# Nanobody design against an ANTAR domain-containing protein

The target is an ANTAR domain-containing protein from Cryobacterium.

Target sequence: MCGACGATVYPDPVMGNEHTLRNRILVAQTVSAVYAGLPGAPRISALAAGWSVTSATGSISLCQTVADIWRALPVGSASVLQQALEMRALAEEPSGLSVRVVALGLDLTRQRLLAGTPR

Starting nanobody (both chains are numbered sequentially): QVQLVESGGGLVQAGDSLRLSCAASGRTIILYDMGWFRQAPGKERERVASIGPYPGRTDYADSVKGRFTISRDNAKRTLYLQMNTLKPEDTAVYYCAASKNGEIDYWGQGTQVTVSS

All structures and changes in binding described here come from computation, not experiment.

## The three binding loops

What happens with P53R/Y54F in the binder's CDR2 and K100R/I104V in its CDR3? The variant is predicted to bind more weakly than the starting design. Neither settles into a reliable pose, so contacts cannot explain the difference.

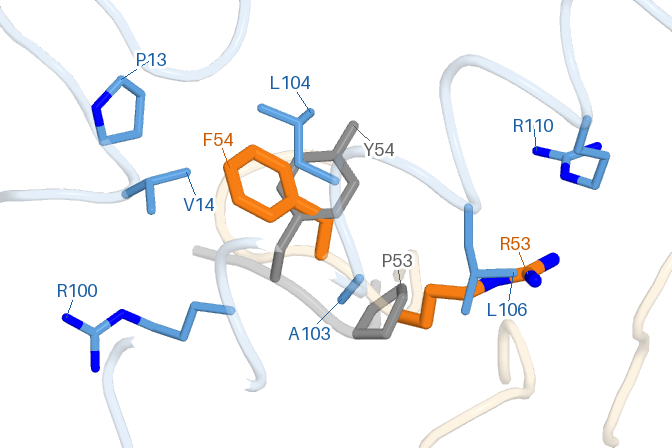
Y54F and P53R near target Pro13, Val14 and Ala103, with old side chains gray, new ones orange and target residues blue. These views use one predicted model apiece and draw its polar contacts as dashes; some don't hold up in repeat predictions, and the text doesn't count them.

How does T28L/R57G fare? Predicted binding is weaker. CDR1 gains a hydrophobic side chain and CDR2 loses a positive charge, but the placement on the target remains uncertain.

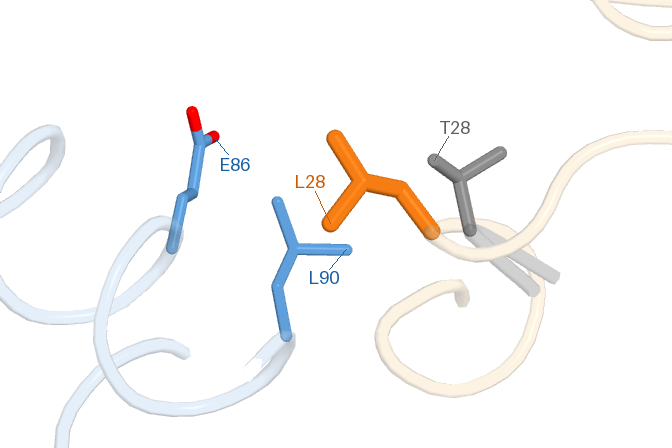
T28L with target Glu86 and Leu90.

What about P53A/Y54D/R57V/N101T? This variant is also expected to bind more weakly. The swaps make CDR2 more acidic and trim a CDR3 side chain, again without a trustworthy pose.

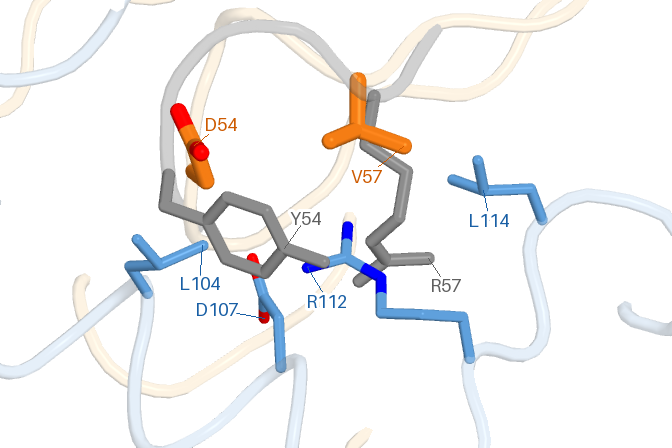
Y54D and R57V with target Leu104 and Asp107, the old binder laid onto the new pose.

What follows from T28N/L31I/P55L/R57K? The prediction is weaker binding. These swaps in CDR1 and CDR2 preserve charge and remove a proline, and the pose stays unresolved.

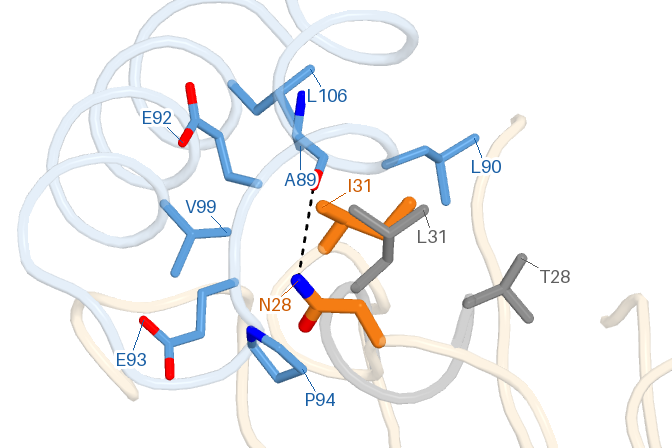
L31I and T28N with target Leu90, Glu92 and Leu106.

How does L31M/P53G/Y54D/N101V compare? It is predicted to bind more weakly. Glycine should loosen CDR2, and aspartate replaces an aromatic ring, but there are no dependable contacts to interpret.

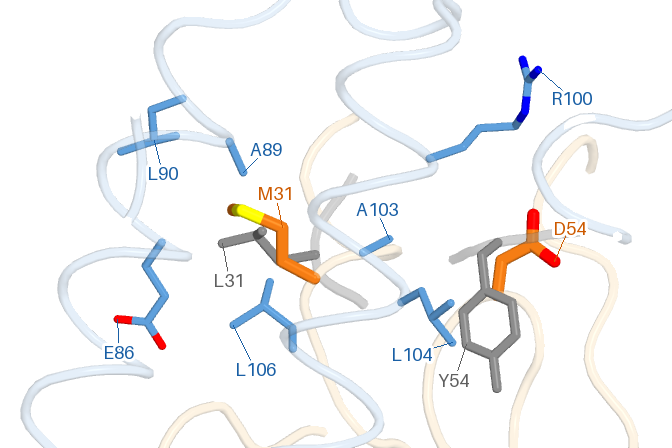
L31M and Y54D with target Glu86, Leu90 and Ala103.

And T28L/I29V/P53F/K100R? Modelled binding is weaker here too. Swaps across all three loops leave the pose in doubt, and the starting design remains the running best.

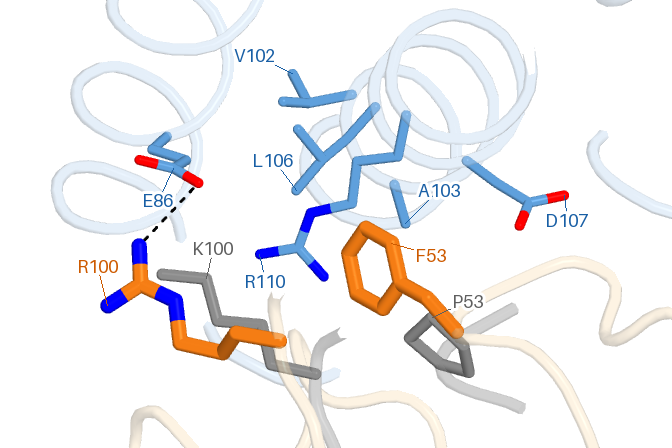
K100R and P53F with target Glu86, Asp107 and Arg110.

## CDR2, CDR1 and the target helices

What does Y54F/E103R do? The variant is predicted to bind more tightly and becomes the running best. A credible pose emerges, with the binder's Phe54 against target Pro13 and Val14 in a loop and Ala103 and Leu104 in a helix. This nonpolar patch plausibly suits a ring without a hydroxyl. The binder's Arg103 in CDR3 makes no lasting contact, though its reversed charge could matter. Y54F also appeared in the first variant, so neither swap earns the credit alone.

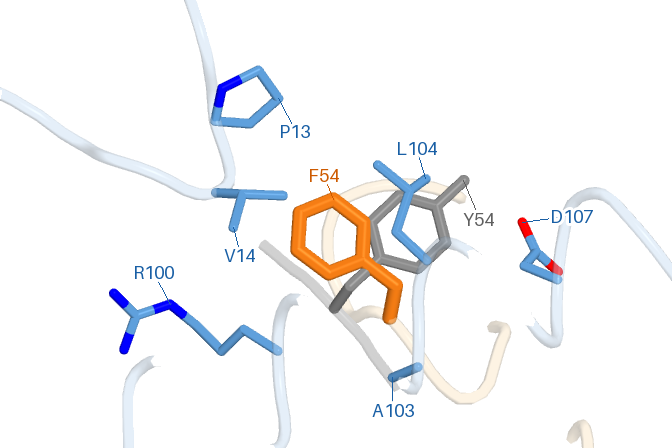
Y54F with target Pro13, Val14, Ala103 and Leu104.

What comes of adding L31V/D33E/S50Y/P53A? Predicted binding is much tighter, and all four swaps are carried into the new running best. Like the leucine before it, the binder's Val31 rests on target Glu86 and Leu90 and hydrogen-bonds through its backbone to Arg110, but it also reaches Leu106. Where the binder's Pro53 only grazed the helix, Ala53 packs against target Ala103 and forms a backbone hydrogen bond to Asp107. Alanine has the backbone NH that proline lacks, which may explain this bond.

The binder's Phe54 gains its own backbone bond to target Asp107 and a contact with Arg100, while the binder's Arg27 gains a bond to the backbone of target Glu92. The other swaps show less: Tyr50 only brushes target Asp107, and Glu33, like the aspartate it replaces, sits near that residue's negative charge.

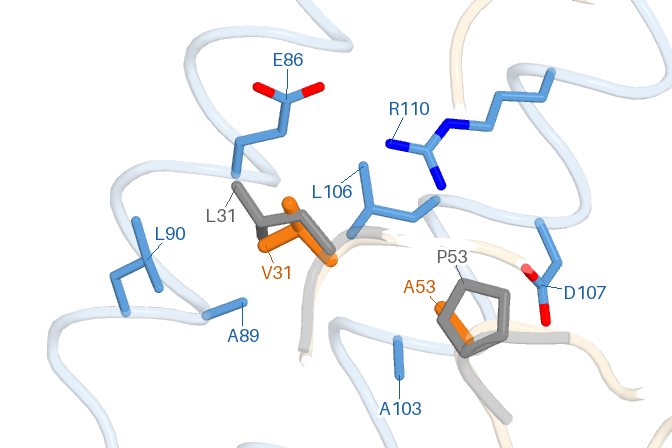
L31V and P53A with target Leu90, Ala103, Leu106 and Asp107.

What if CDR1 takes R27K/T28A/I30L/V31G? Binding is predicted to be much weaker, and the pose becomes unreliable. In the running best, all four binder residues touch target Leu90, Thr28 only lightly, and Arg27 bonds to the backbones of target Leu90 and Glu92. Removing the valine side chain while reshaping its neighbors may undo this cluster.

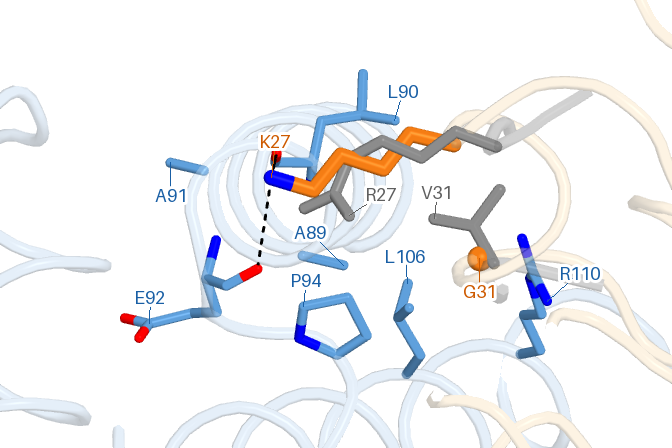
R27K and V31G with target Leu90, Glu92 and Leu106.

Where does Y32F/A53P lead? It leads to much weaker predicted binding. The binder's residue 32 skims target Arg110 with either ring. Pro53, however, trades the target Ala103 contact for Leu106 and loses the bond to Asp107, while the binder's Arg57 comes off target Leu104. The proline is the likelier cause, although it is not tested alone.

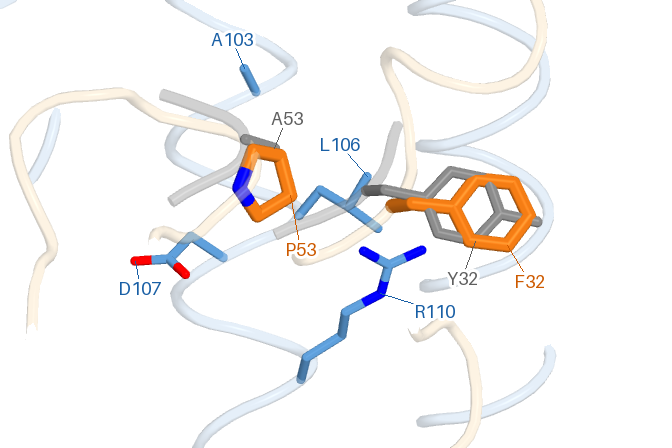
A53P and Y32F with target Ala103, Leu106, Asp107 and Arg110.

How about I30L/Y32N/F54N/R57Y? This variant is expected to bind far more weakly and has no dependable pose. Asparagine is a small, polar substitute for the binder's Phe54 on its nonpolar patch. The binder's Arg57 had packed against target Leu104, formed a salt bridge with Asp107 and hydrogen-bonded to Gln111, and tyrosine cannot supply its charge. Either loss could contribute.

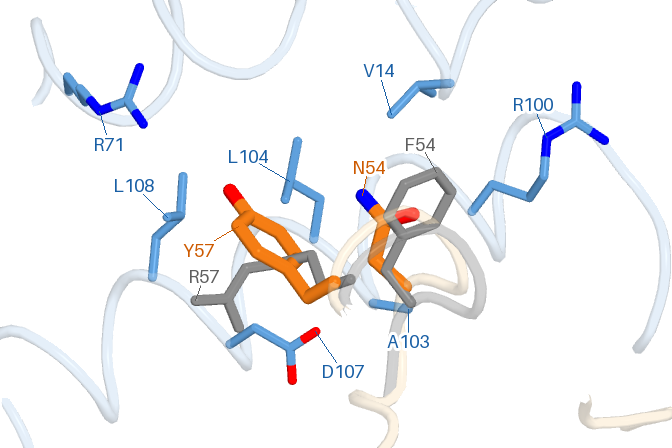
F54N and R57Y with target Val14, Leu104 and Asp107, the variant laid onto the earlier design's pose.

What is the effect of R27Q/V31T/R57K/N101H? The variant is predicted to bind more weakly. The binder's Gln27 loses arginine's bonds to the target backbone, and Thr31 no longer reaches target Leu106. Lys57 still lies against target Asp107, but without the salt bridge or the Leu104 and Gln111 contacts, suggesting that arginine offers more than charge. In CDR3, residue 101 merely shifts a faint contact from target Gln82 to Leu113.

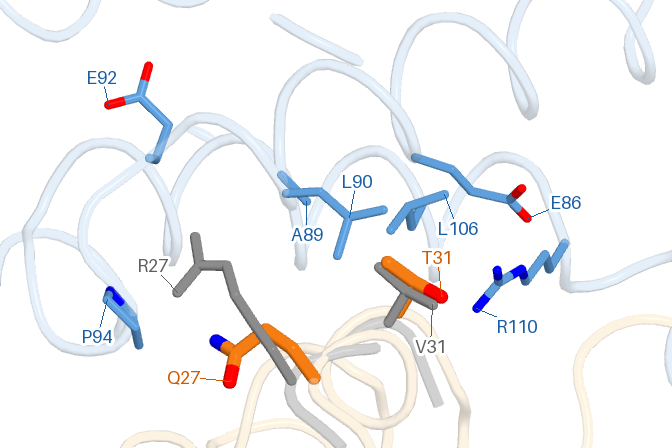
V31T and R27Q with target Leu90, Glu92 and Leu106.

## The loops around target Asp107 and Arg110

What does Y32W/G52L bring? Predicted binding is far weaker, with no reliable pose. The binder's Tyr32 and Gly52 had only light contact with target Arg110 and Asp107, respectively. Both swaps add bulk, and a light contact need not mean there is spare room.

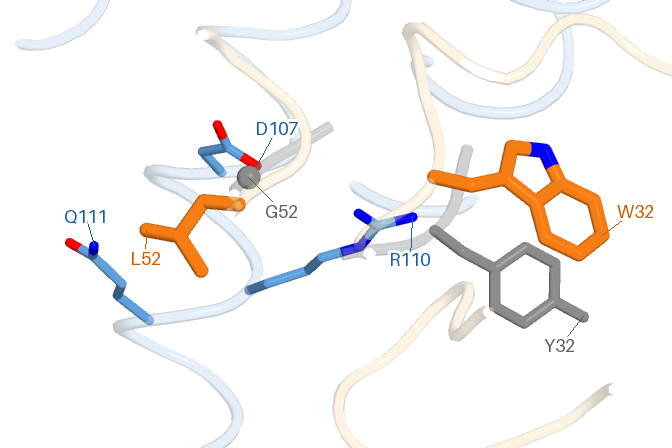
G52L and Y32W with target Asp107, Arg110 and Gln111.

How does V31I/E33L/G52H/F54P turn out? It is computed to bind much more weakly, and its placement is uncertain. Leu33 removes the binder's negative charge near target Asp107, but any benefit is hidden. Pro54 gives up both the aromatic ring and the backbone NH available to that aspartate, and His52 may crowd the loop.

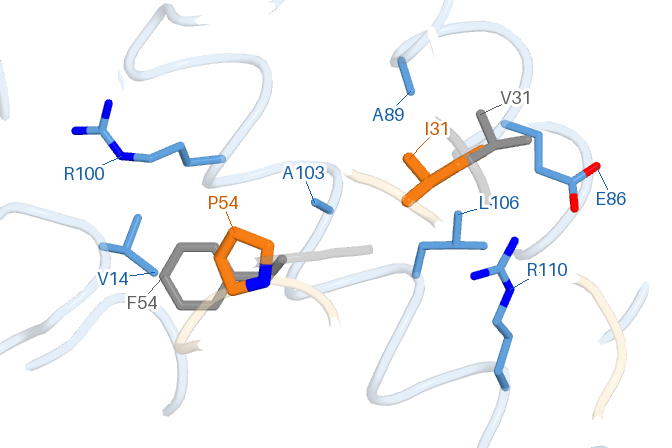
V31I and F54P with target Val14, Glu86, Ala103 and Leu106.

What happens with V31M/G52N? Much weaker binding is predicted, again without a clear pose. Methionine is longer than the valine that fits among target Glu86, Leu90 and Leu106, and asparagine puts a side chain at binder position 52, near target Asp107. Either could disturb the fit.

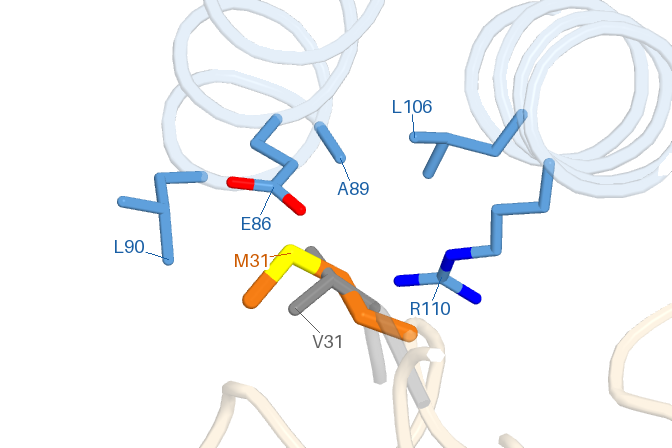
V31M with target Glu86, Leu90 and Leu106.

And G52N/K100L? This pair is also predicted to bind far more weakly, with no settled pose. The binder's Lys100 had formed a salt bridge with target Glu86 and a backbone bond to Arg110. Leucine cannot make that salt bridge, but G52N is shared with the previous variant and could equally be responsible.

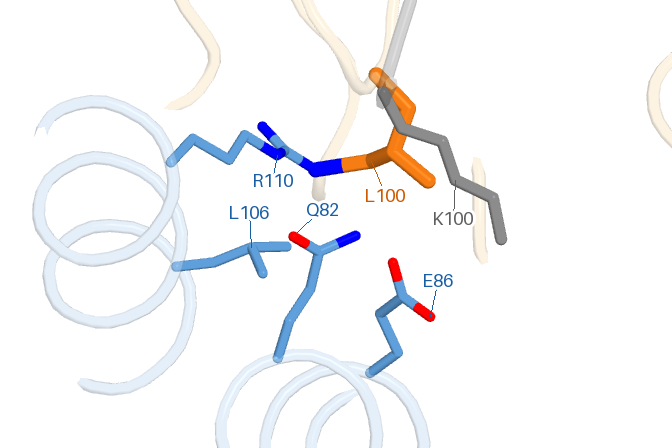
K100L with target Gln82, Glu86 and Arg110.

What does V31L/G102I change? Modelled binding becomes much weaker. The binder's Leu31 keeps the contacts with target Glu86, Leu90 and Arg110 but loses Leu106. In CDR3, Ile102 packs against target Leu114, which glycine only grazed. More contact is evidently not enough: leucine may fit less well than valine, or the loop may need glycine's flexibility.

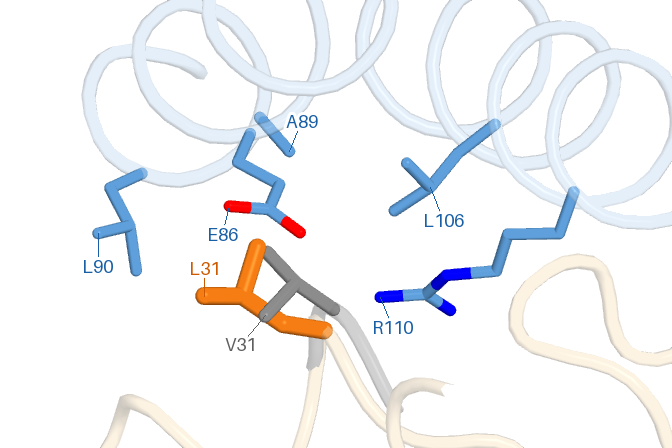
V31L with target Glu86, Leu90, Leu106 and Arg110.

How does Y32L/G52R/A53F/F54Y fare? The prediction is far weaker binding and an unreliable pose. Three consecutive CDR2 residues grow where the running best lies close to target Ala103 and Asp107, and Tyr54 returns a hydroxyl to the nonpolar patch. Crowding is plausible, but no single swap can be blamed.

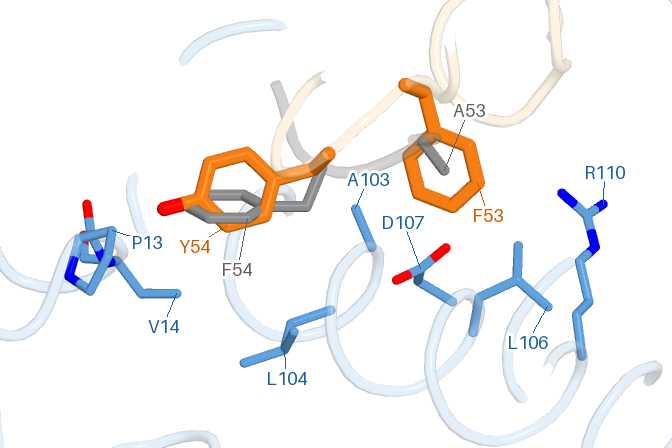
F54Y and A53F with target Pro13, Val14, Ala103 and Asp107.

What results from V31I/Y50M? Predicted binding is about the same, so the running best stands. The binder's Ile31 keeps all of valine's contacts, including target Leu106, while Met50 gives up only a faint touch on target Asp107. Isoleucine branches next to the backbone as valine does, which suggests that this shape suits the site.

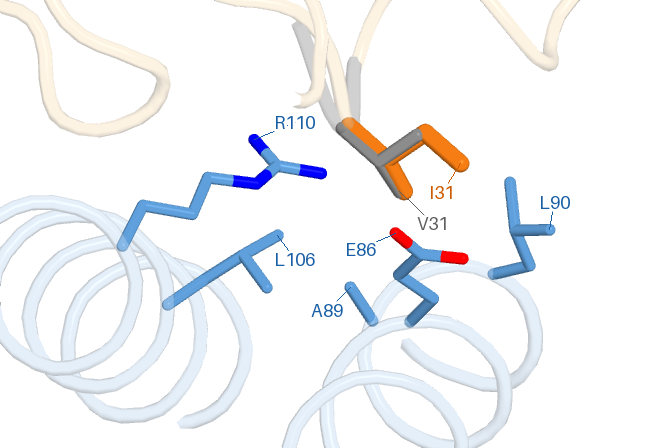
V31I with target Glu86, Leu90, Leu106 and Arg110.

## The whole interface

The best design overall carries L31V/D33E/S50Y/P53A/Y54F/E103R. It is predicted to bind much more tightly than the start, with a confidently modelled interface.

Final sequence: QVQLVESGGGLVQAGDSLRLSCAASGRTIIVYEMGWFRQAPGKERERVAYIGAFPGRTDYADSVKGRFTISRDNAKRTLYLQMNTLKPEDTAVYYCAASKNGRIDYWGQGTQVTVSS

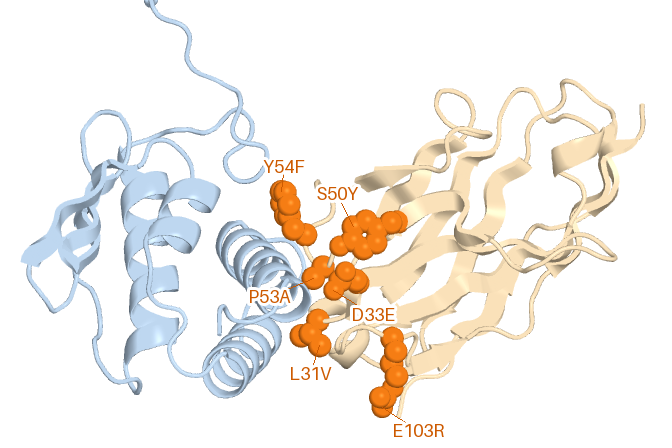
The final complex, with the target pale blue, the binder pale orange and side chains that differ from the start as orange spheres.

What does this target want from a binder? In CDR1, the predictions favor a compact, branched, nonpolar residue at binder position 31, valine or isoleucine, against target Glu86, Leu90 and Leu106. The binder's Ile30 adds packing on target Leu90, and Arg27 bonds to the target backbone nearby.

In CDR2, they favor the binder's Gly52, a small Ala53 and an aromatic Phe54 on target Pro13, Val14, Ala103 and Leu104, with the backbone at binder positions 53 and 54 free to bond to target Asp107. Positive side chains complete the interface: the binder's Arg57 pairs with target Asp107, and its Lys100 in CDR3 with target Glu86. Binder position 50 appears more tolerant, and Glu33 is retained despite a like charge nearby, with no demonstrated benefit.

The predictions argue against proline at binder positions 53 or 54, added bulk at 52, and replacing Arg27, Arg57 or Lys100. Every swap is tested alongside others, so these preferences are inferences from combinations.